Reading a Helical Binder Against a Bacterial Signal Protein, One Substitution at a Time

An aspartate stands out in this target site: a negative charge on a helix that also offers leucine and alanine, with an arginine on a nearby strand. Any binder helix lying here has to satisfy both the charges and the grease. The target is a twin-arginine translocation pathway signal protein from bacteria, possibly only one domain of it.

Target sequence: MTNRRDFLKKSIFLGTGLLVSPSELFSYRLPVDRTIKLYNTHTGEHLKATYWAKDHFVFSEIDRLNHFLRDYRTGDIKKFDVKLFDLLYAIQLIRDTNKPFQVLSGYRSPKTNEMLRKKTEGVAKNSFHLKAKAIDINLPGTELGDLKKLSMFLKRGGVGYYPKSGFMHIDTGPIRYWHKG

The binder is a 71-residue minibinder whose helix 1 supplies most of the interface.

Starting binder sequence: QSYIEQQSASDELLMAAMKFKILELQEALKRLTGEEGVATRADLEATKARLQAVQDDYARLQVEAERRRRQ

The aspartate is the target's Asp86, its greasy neighbours are Leu87 and Ala90, and the arginine is Arg34. Farther along lie Phe153 and Leu154. Structures and outcomes alike are computed: every effect below is a model's judgement of the interface, and no experiment has confirmed any of them.

Candidate 1. Q: Binder residue 19 is a lysine on helix 1. What does lysine 19 to phenylalanine do?
A: It is predicted to be deleterious, so the starting design stays the running best. Lys19 makes only slight contact with the target's Phe153, and Phe19 finds no steady partner at all in a different predicted pose. Losing so small a contact hardly explains the drop; the changed pose may matter more.

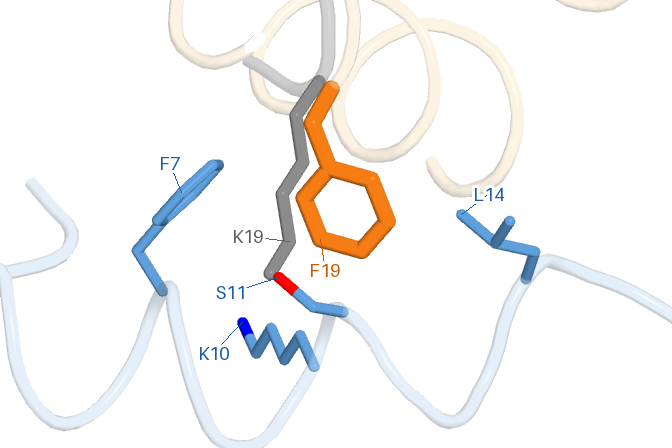
Lysine 19 to phenylalanine, with the old binder laid onto the new pose: old side chain gray, new one orange, and the target's Phe7, Lys10, Ser11 and Leu14 blue. In every panel, a dashed line is a polar contact in that particular model; the description keeps to bonds found in a majority of the models.

Candidate 2. Q: The same position can take a smaller greasy residue. What about lysine 19 to leucine?
A: This one is predicted to be neutral, and the running best is unchanged. Leu19 does pack against the target's Phe153, as a nonpolar side chain can. The pose shifts, however, and the salt bridge from binder Arg50 to target Asp96 disappears, which may cancel the gain.

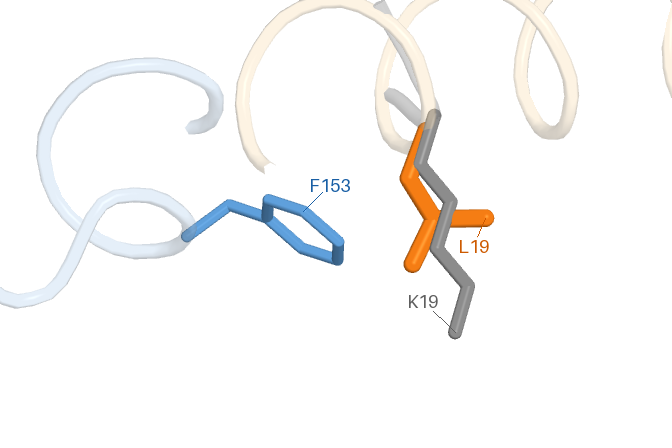
Lysine 19 to leucine, beside the target's Phe153.

Candidate 3. Q: Three substitutions arrive together: leucine 13 to glutamate on helix 1, with alanine 53 to threonine and arginine 67 to tyrosine on helix 2. How does the set fare?
A: It scores far below the running best, which stays in place. Leu13 had packed against the target's Asp86, Leu87, Ala90, Leu154 and Arg156, while Ala53 and Arg67 had no steady contact. The model no longer places the binder with confidence, so no new contacts can be read. Glu13 brings a charge to a largely greasy patch, but the set alone cannot assign blame.

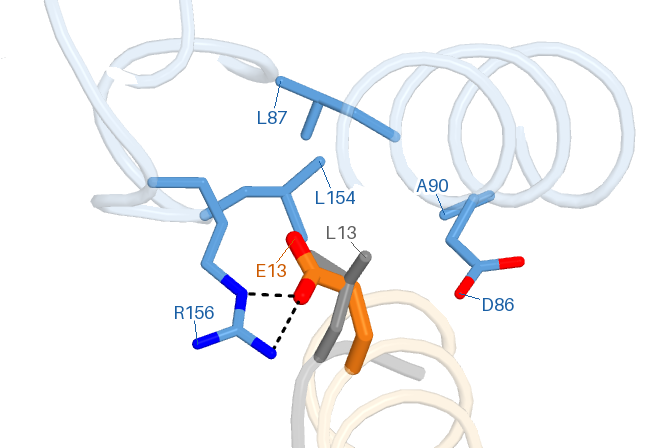
Leucine 13 to glutamate, with the target's Asp86, Leu87, Ala90, Leu154 and Arg156.

Candidate 4. Q: Glutamate 64 sits on helix 2, without a steady target contact. Does glutamate 64 to glutamine change anything?
A: The prediction is neutral, and the running best stands. Gln64 gains just a light touch on the target's Leu30 as the pose shifts. Removing a charge that had no partner probably costs little.

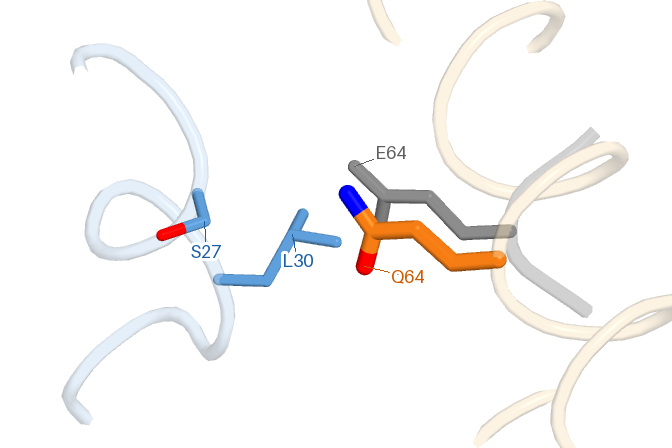
Glutamate 64 to glutamine, near the target's Ser27 and Leu30.

Candidate 5. Q: What happens when leucine 13 to glutamate is made alone?
A: It underperforms the running best in silico by a large margin and is not carried forward. Again the model finds no trustworthy placement, and Leu13's packing on Asp86, Leu87, Ala90, Leu154 and Arg156 can no longer be counted on. This substitution is therefore enough to cause a large predicted loss without any help from positions 53 or 67. A likely reason is that a negative side chain suits neither the greasy residues nor the like-charged Asp86.

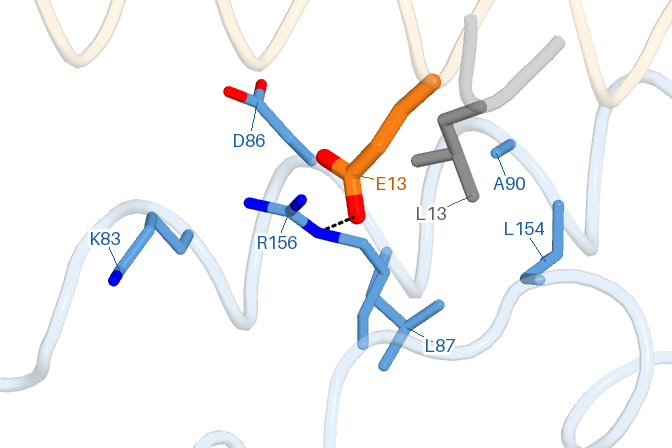
Leucine 13 to glutamate, with the target's Lys83, Asp86, Leu87, Ala90, Leu154 and Arg156.

Candidate 6. Q: Alanine 16, also on helix 1, can be enlarged. What does alanine 16 to valine do?
A: It is predicted to be beneficial and becomes the running best. Ala16 only grazed the target's Phe153 and Leu154; Val16 packs against Phe153. Elsewhere, binder Tyr3 and Gln7 now pack on Phe57, and binder Asp11 forms a salt bridge with Arg34. In exchange, Tyr3 leaves Asp55, Gln6 leaves Phe57, and Ser10 loses its hydrogen bond to Arg34. Valine's extra nonpolar surface may help beside Phe153.

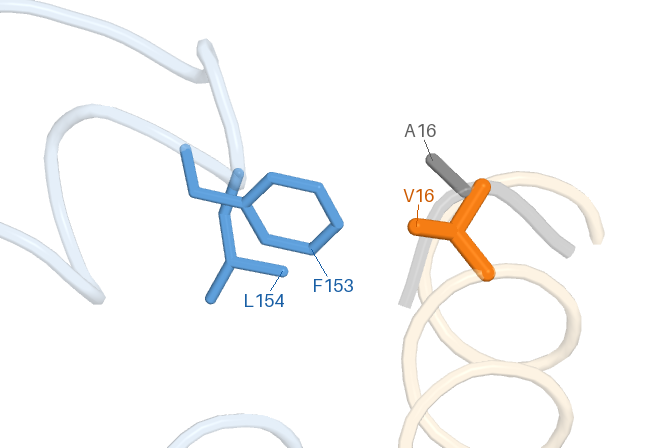
Alanine 16 to valine, beside the target's Phe153 and Leu154.

Candidate 7. Q: Aspartate 57 is on helix 2. How does aspartate 57 to threonine score?
A: It scores below the running best, which is kept. Thr57 packs on the target's Val32, where Asp57 had made only slight contact. Hydrogen bonds also appear from Tyr3 to the backbone of Asp55 and from Gln7 to Arg34, along with a salt bridge from Glu24 to Arg95. Only the Asp11 salt bridge to Arg34 is lost. On balance, these contacts do not explain the decline.

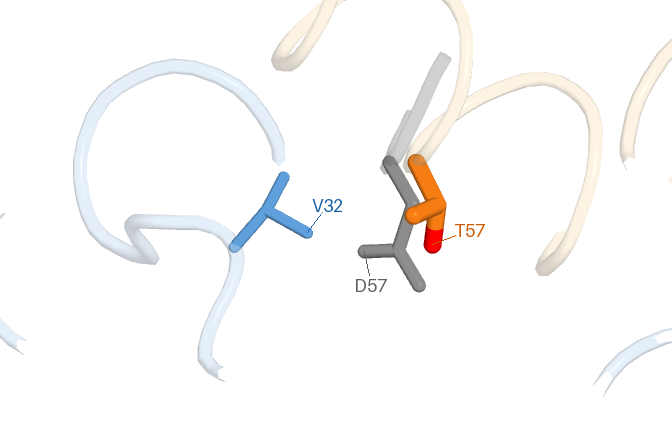
Aspartate 57 to threonine, beside the target's Val32.

Candidate 8. Q: And a fully greasy choice, aspartate 57 to isoleucine?
A: This too is predicted to be deleterious, leaving the running best as it was. Ile57 packs on the target's Leu30 in a shifted pose. Phe20 gains Leu150 and Glu24 gains a salt bridge with Arg95, but Gln7 loses Phe57, Asp11 loses its salt bridge to Arg34, and Lys21 loses Asp96. Both uncharged replacements at 57 do worse, so the negative charge itself may be useful.

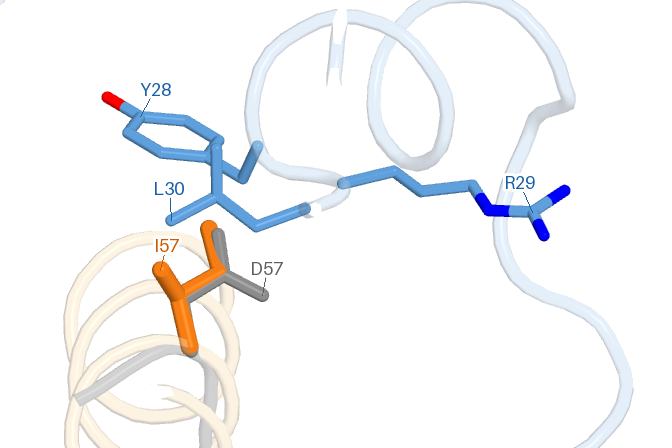
Aspartate 57 to isoleucine, with the old binder laid onto the new pose, near the target's Tyr28, Arg29 and Leu30.

Candidate 9. Q: Serine 10 lies on helix 1. What does serine 10 to phenylalanine do?
A: It outperforms the running best in silico and replaces it. Ser10 had a hydrogen bond to the target's Asp86; Phe10 instead packs across Arg34, Asp86 and Tyr89. Val16 also gains Leu154, and Phe20 gains Lys149 and Leu150. Tyr3 and Gln7 both lose Phe57, and Asp11 loses its salt bridge to Arg34. A large aromatic side chain plausibly offers Tyr89 far more surface than serine can.

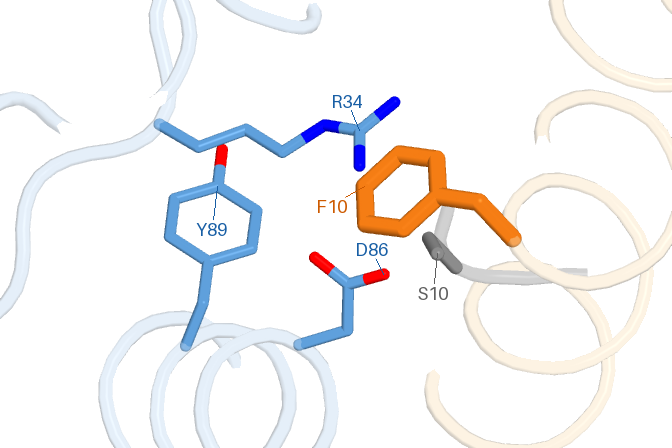
Serine 10 to phenylalanine, with the target's Arg34, Asp86 and Tyr89.

Candidate 10. Q: Position 57 can also keep its charge while growing longer. What of aspartate 57 to glutamate?
A: It is predicted to be neutral, and the running best keeps Asp57. That aspartate now has a salt bridge with the target's Arg4. Glu57 instead packs on Tyr28, Arg29 and Leu30, and its side chain hydrogen-bonds to the backbone of Leu30. The even result fits the idea that a negative charge is welcome here.

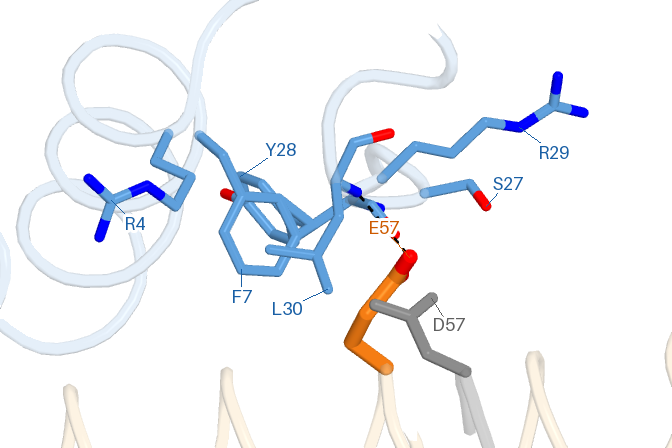
Aspartate 57 to glutamate, near the target's Arg4, Phe7, Ser27, Tyr28, Arg29 and Leu30.

Candidate 11. Q: Three substitutions come together: phenylalanine 10 to tyrosine on helix 1, with alanine 46 to isoleucine and alanine 53 to arginine on helix 2. Where do they land?
A: Level with the running best, which is retained. Tyr10 packs on the same target residues as Phe10: Arg34, Asp86 and Tyr89. Position 46 has no steady contact before or after, and position 53 trades a faint touch on Met1 for one on Tyr28. Aromatic character is preserved at position 10, which may be why little changes.

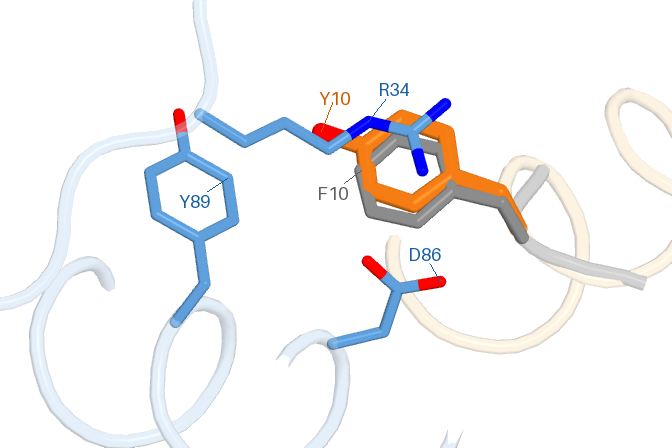
Phenylalanine 10 to tyrosine, with the target's Arg34, Asp86 and Tyr89.

Candidate 12. Q: Another set combines leucine 13 to aspartate on helix 1 with alanine 53 to phenylalanine and leucine 61 to glycine on helix 2. What is the verdict?
A: Strongly deleterious, by prediction, and the running best stays. The model loses confidence in the placement, so the new contacts are unreadable. Before the change, Leu13 packed on Asp86, Leu87, Ala90, Leu154 and Arg156, Ala53 touched Met1 lightly, and Leu61 had no steady contact. An acid at 13 is a plausible cause, given what glutamate does there alone, but this set does not isolate it.

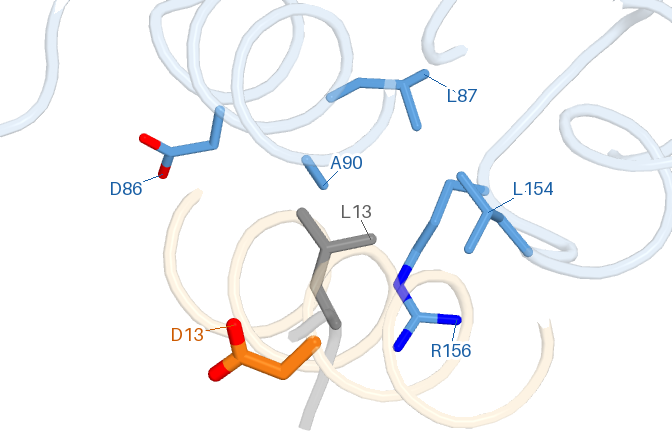
Leucine 13 to aspartate, laid onto the earlier design's pose, with the target's Asp86, Leu87, Ala90, Leu154 and Arg156.

Candidate 13. Q: Glutamate 45 is on helix 2. Does reversing its charge, glutamate 45 to lysine, matter?
A: The prediction is neutral, and nothing is carried forward. Neither side chain has a steady target contact, although the pose shifts. With no partner on the target, the charge probably has little to act on.

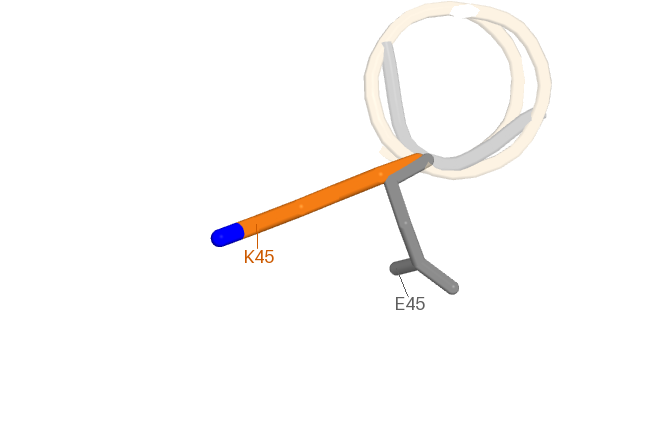
Glutamate 45 to lysine, with the old binder laid onto the new pose and no target residue close enough to be drawn.

Candidate 14. Q: Near the start of helix 1, what does glutamine 6 to asparagine do?
A: It scores about level with the running best, which keeps Gln6. Gln6 grazes the target's Phe57, whereas Asn6 packs on it and hydrogen-bonds to Arg34 in a shifted pose. These contacts look better on paper, yet they bring no predicted gain, and nothing in them says why.

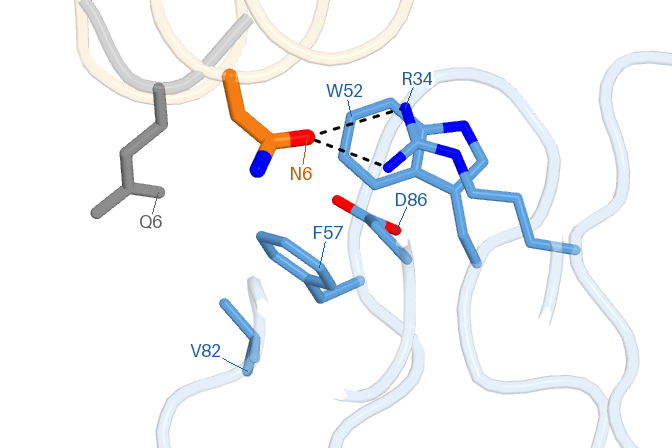
Glutamine 6 to asparagine, near the target's Arg34, Trp52, Phe57, Val82 and Asp86.

Candidate 15. Q: Valine 16 to alanine on helix 1 is joined by aspartate 43 to glutamate and glutamine 52 to lysine on helix 2. What does the set do?
A: It is predicted to be neutral, so the running best keeps Val16. Ala16 only grazes Phe153 and Leu154, where Val16 packs on both. Positions 43 and 52 have no steady contact either way. The valine may matter less now that Phe10 is present, or another change may offset its loss; the set cannot say which.

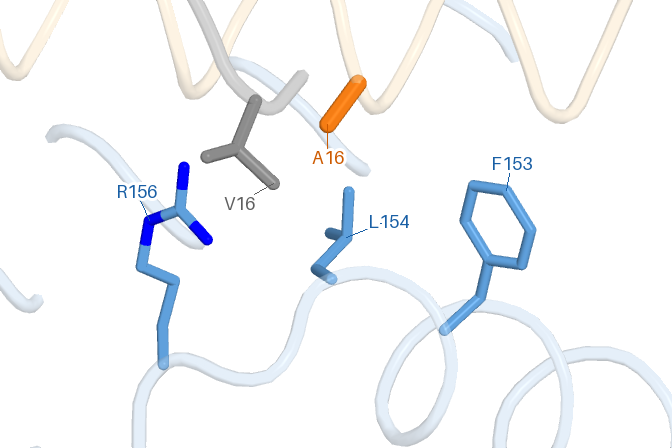
Valine 16 to alanine, near the target's Phe153, Leu154 and Arg156.

Candidate 16. Q: How about an aromatic residue on helix 2, glutamate 45 to phenylalanine?
A: Another neutral prediction, with the running best unchanged. Phe45 has no steady contact with the target, just like Glu45, though the pose shifts. A greasy ring probably adds little to binding where it has nothing to pack against.

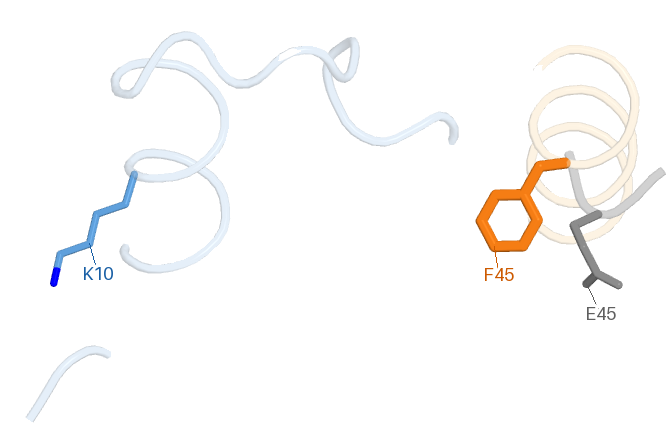
Glutamate 45 to phenylalanine, with the target's Lys10.

Candidate 17. Q: Back on helix 1, what does glutamine 6 to isoleucine do?
A: It neither gains nor loses in the prediction, and Gln6 remains. Ile6 packs on the target's Phe57, which suits a nonpolar side chain, but Lys21 loses its hydrogen bond to the backbone of Ile94. The two changes may balance.

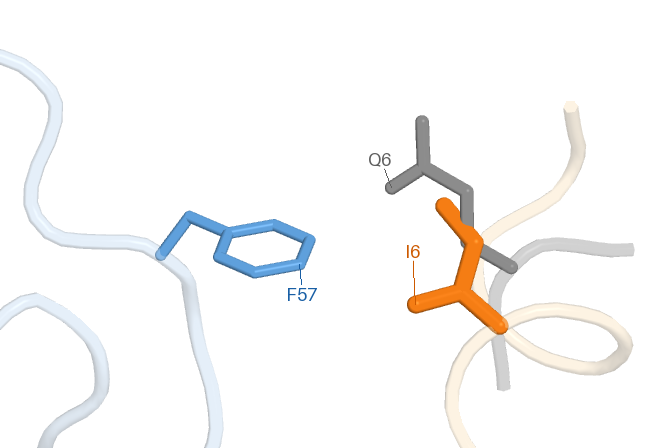
Glutamine 6 to isoleucine, beside the target's Phe57.

Candidate 18. Q: Glutamine 6 to asparagine and methionine 18 to tyrosine on helix 1 come with aspartate 43 to glutamate on helix 2. How do they score together?
A: They score above the running best and are carried forward. Asn6 hydrogen-bonds to the target's Arg34 and packs on Trp52. Met18 had packed on Leu30; Tyr18 packs on Leu93 and Ile94 instead. Position 43 still has no steady contact, and Lys21 loses its hydrogen bond to the backbone of Ile94. Asparagine 6 alone was neutral, so Tyr18 may contribute, but it has not been tested by itself.

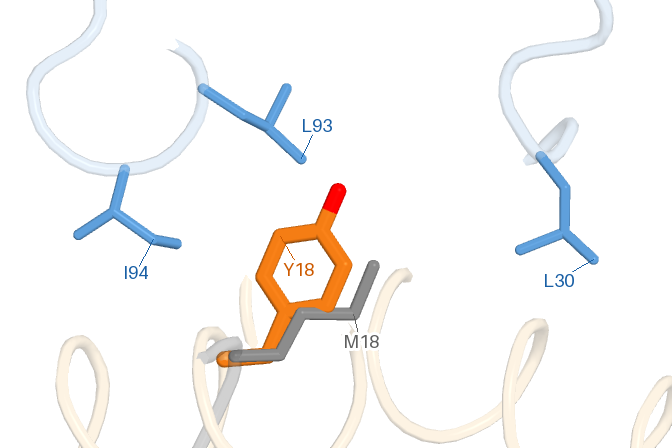
Methionine 18 to tyrosine, with the target's Leu30, Leu93 and Ile94.

This last running best is the overall best, predicted to be far better than the start. It carries asparagine 6, phenylalanine 10, valine 16, tyrosine 18 and glutamate 43.

Final binder sequence: QSYIENQSAFDELLMVAYKFKILELQEALKRLTGEEGVATRAELEATKARLQAVQDDYARLQVEAERRRRQ

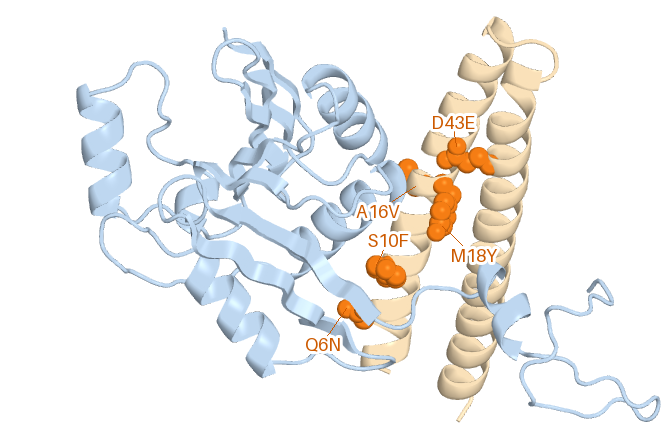
The whole final complex, target pale blue and binder pale orange, with the side chains that differ from the start as orange spheres.

What does this target want from a binder? The predictions favor a helix 1 that carries most of the interface. Position 13 calls for a greasy side chain such as leucine against Leu87, Ala90 and Leu154; an acid there is the clearest thing to avoid. Position 10 favors an aromatic residue over serine, to pack on Arg34, Asp86 and Tyr89, and tyrosine appears to serve about as well as phenylalanine. At 16, valine helped when first introduced, but its later value is uncertain.

Tyrosine at 18, facing Leu93 and Ile94, is promising but unproven alone. Position 6 tolerates glutamine, asparagine and isoleucine. At 19, leucine is tolerated and phenylalanine is disfavored. On helix 2, position 57 seems to prefer an acid, since aspartate and glutamate score alike while threonine and isoleucine score lower. Position 45, which has no steady contact, accepts very different side chains with little predicted effect, so effort is better spent where the binder meets the target.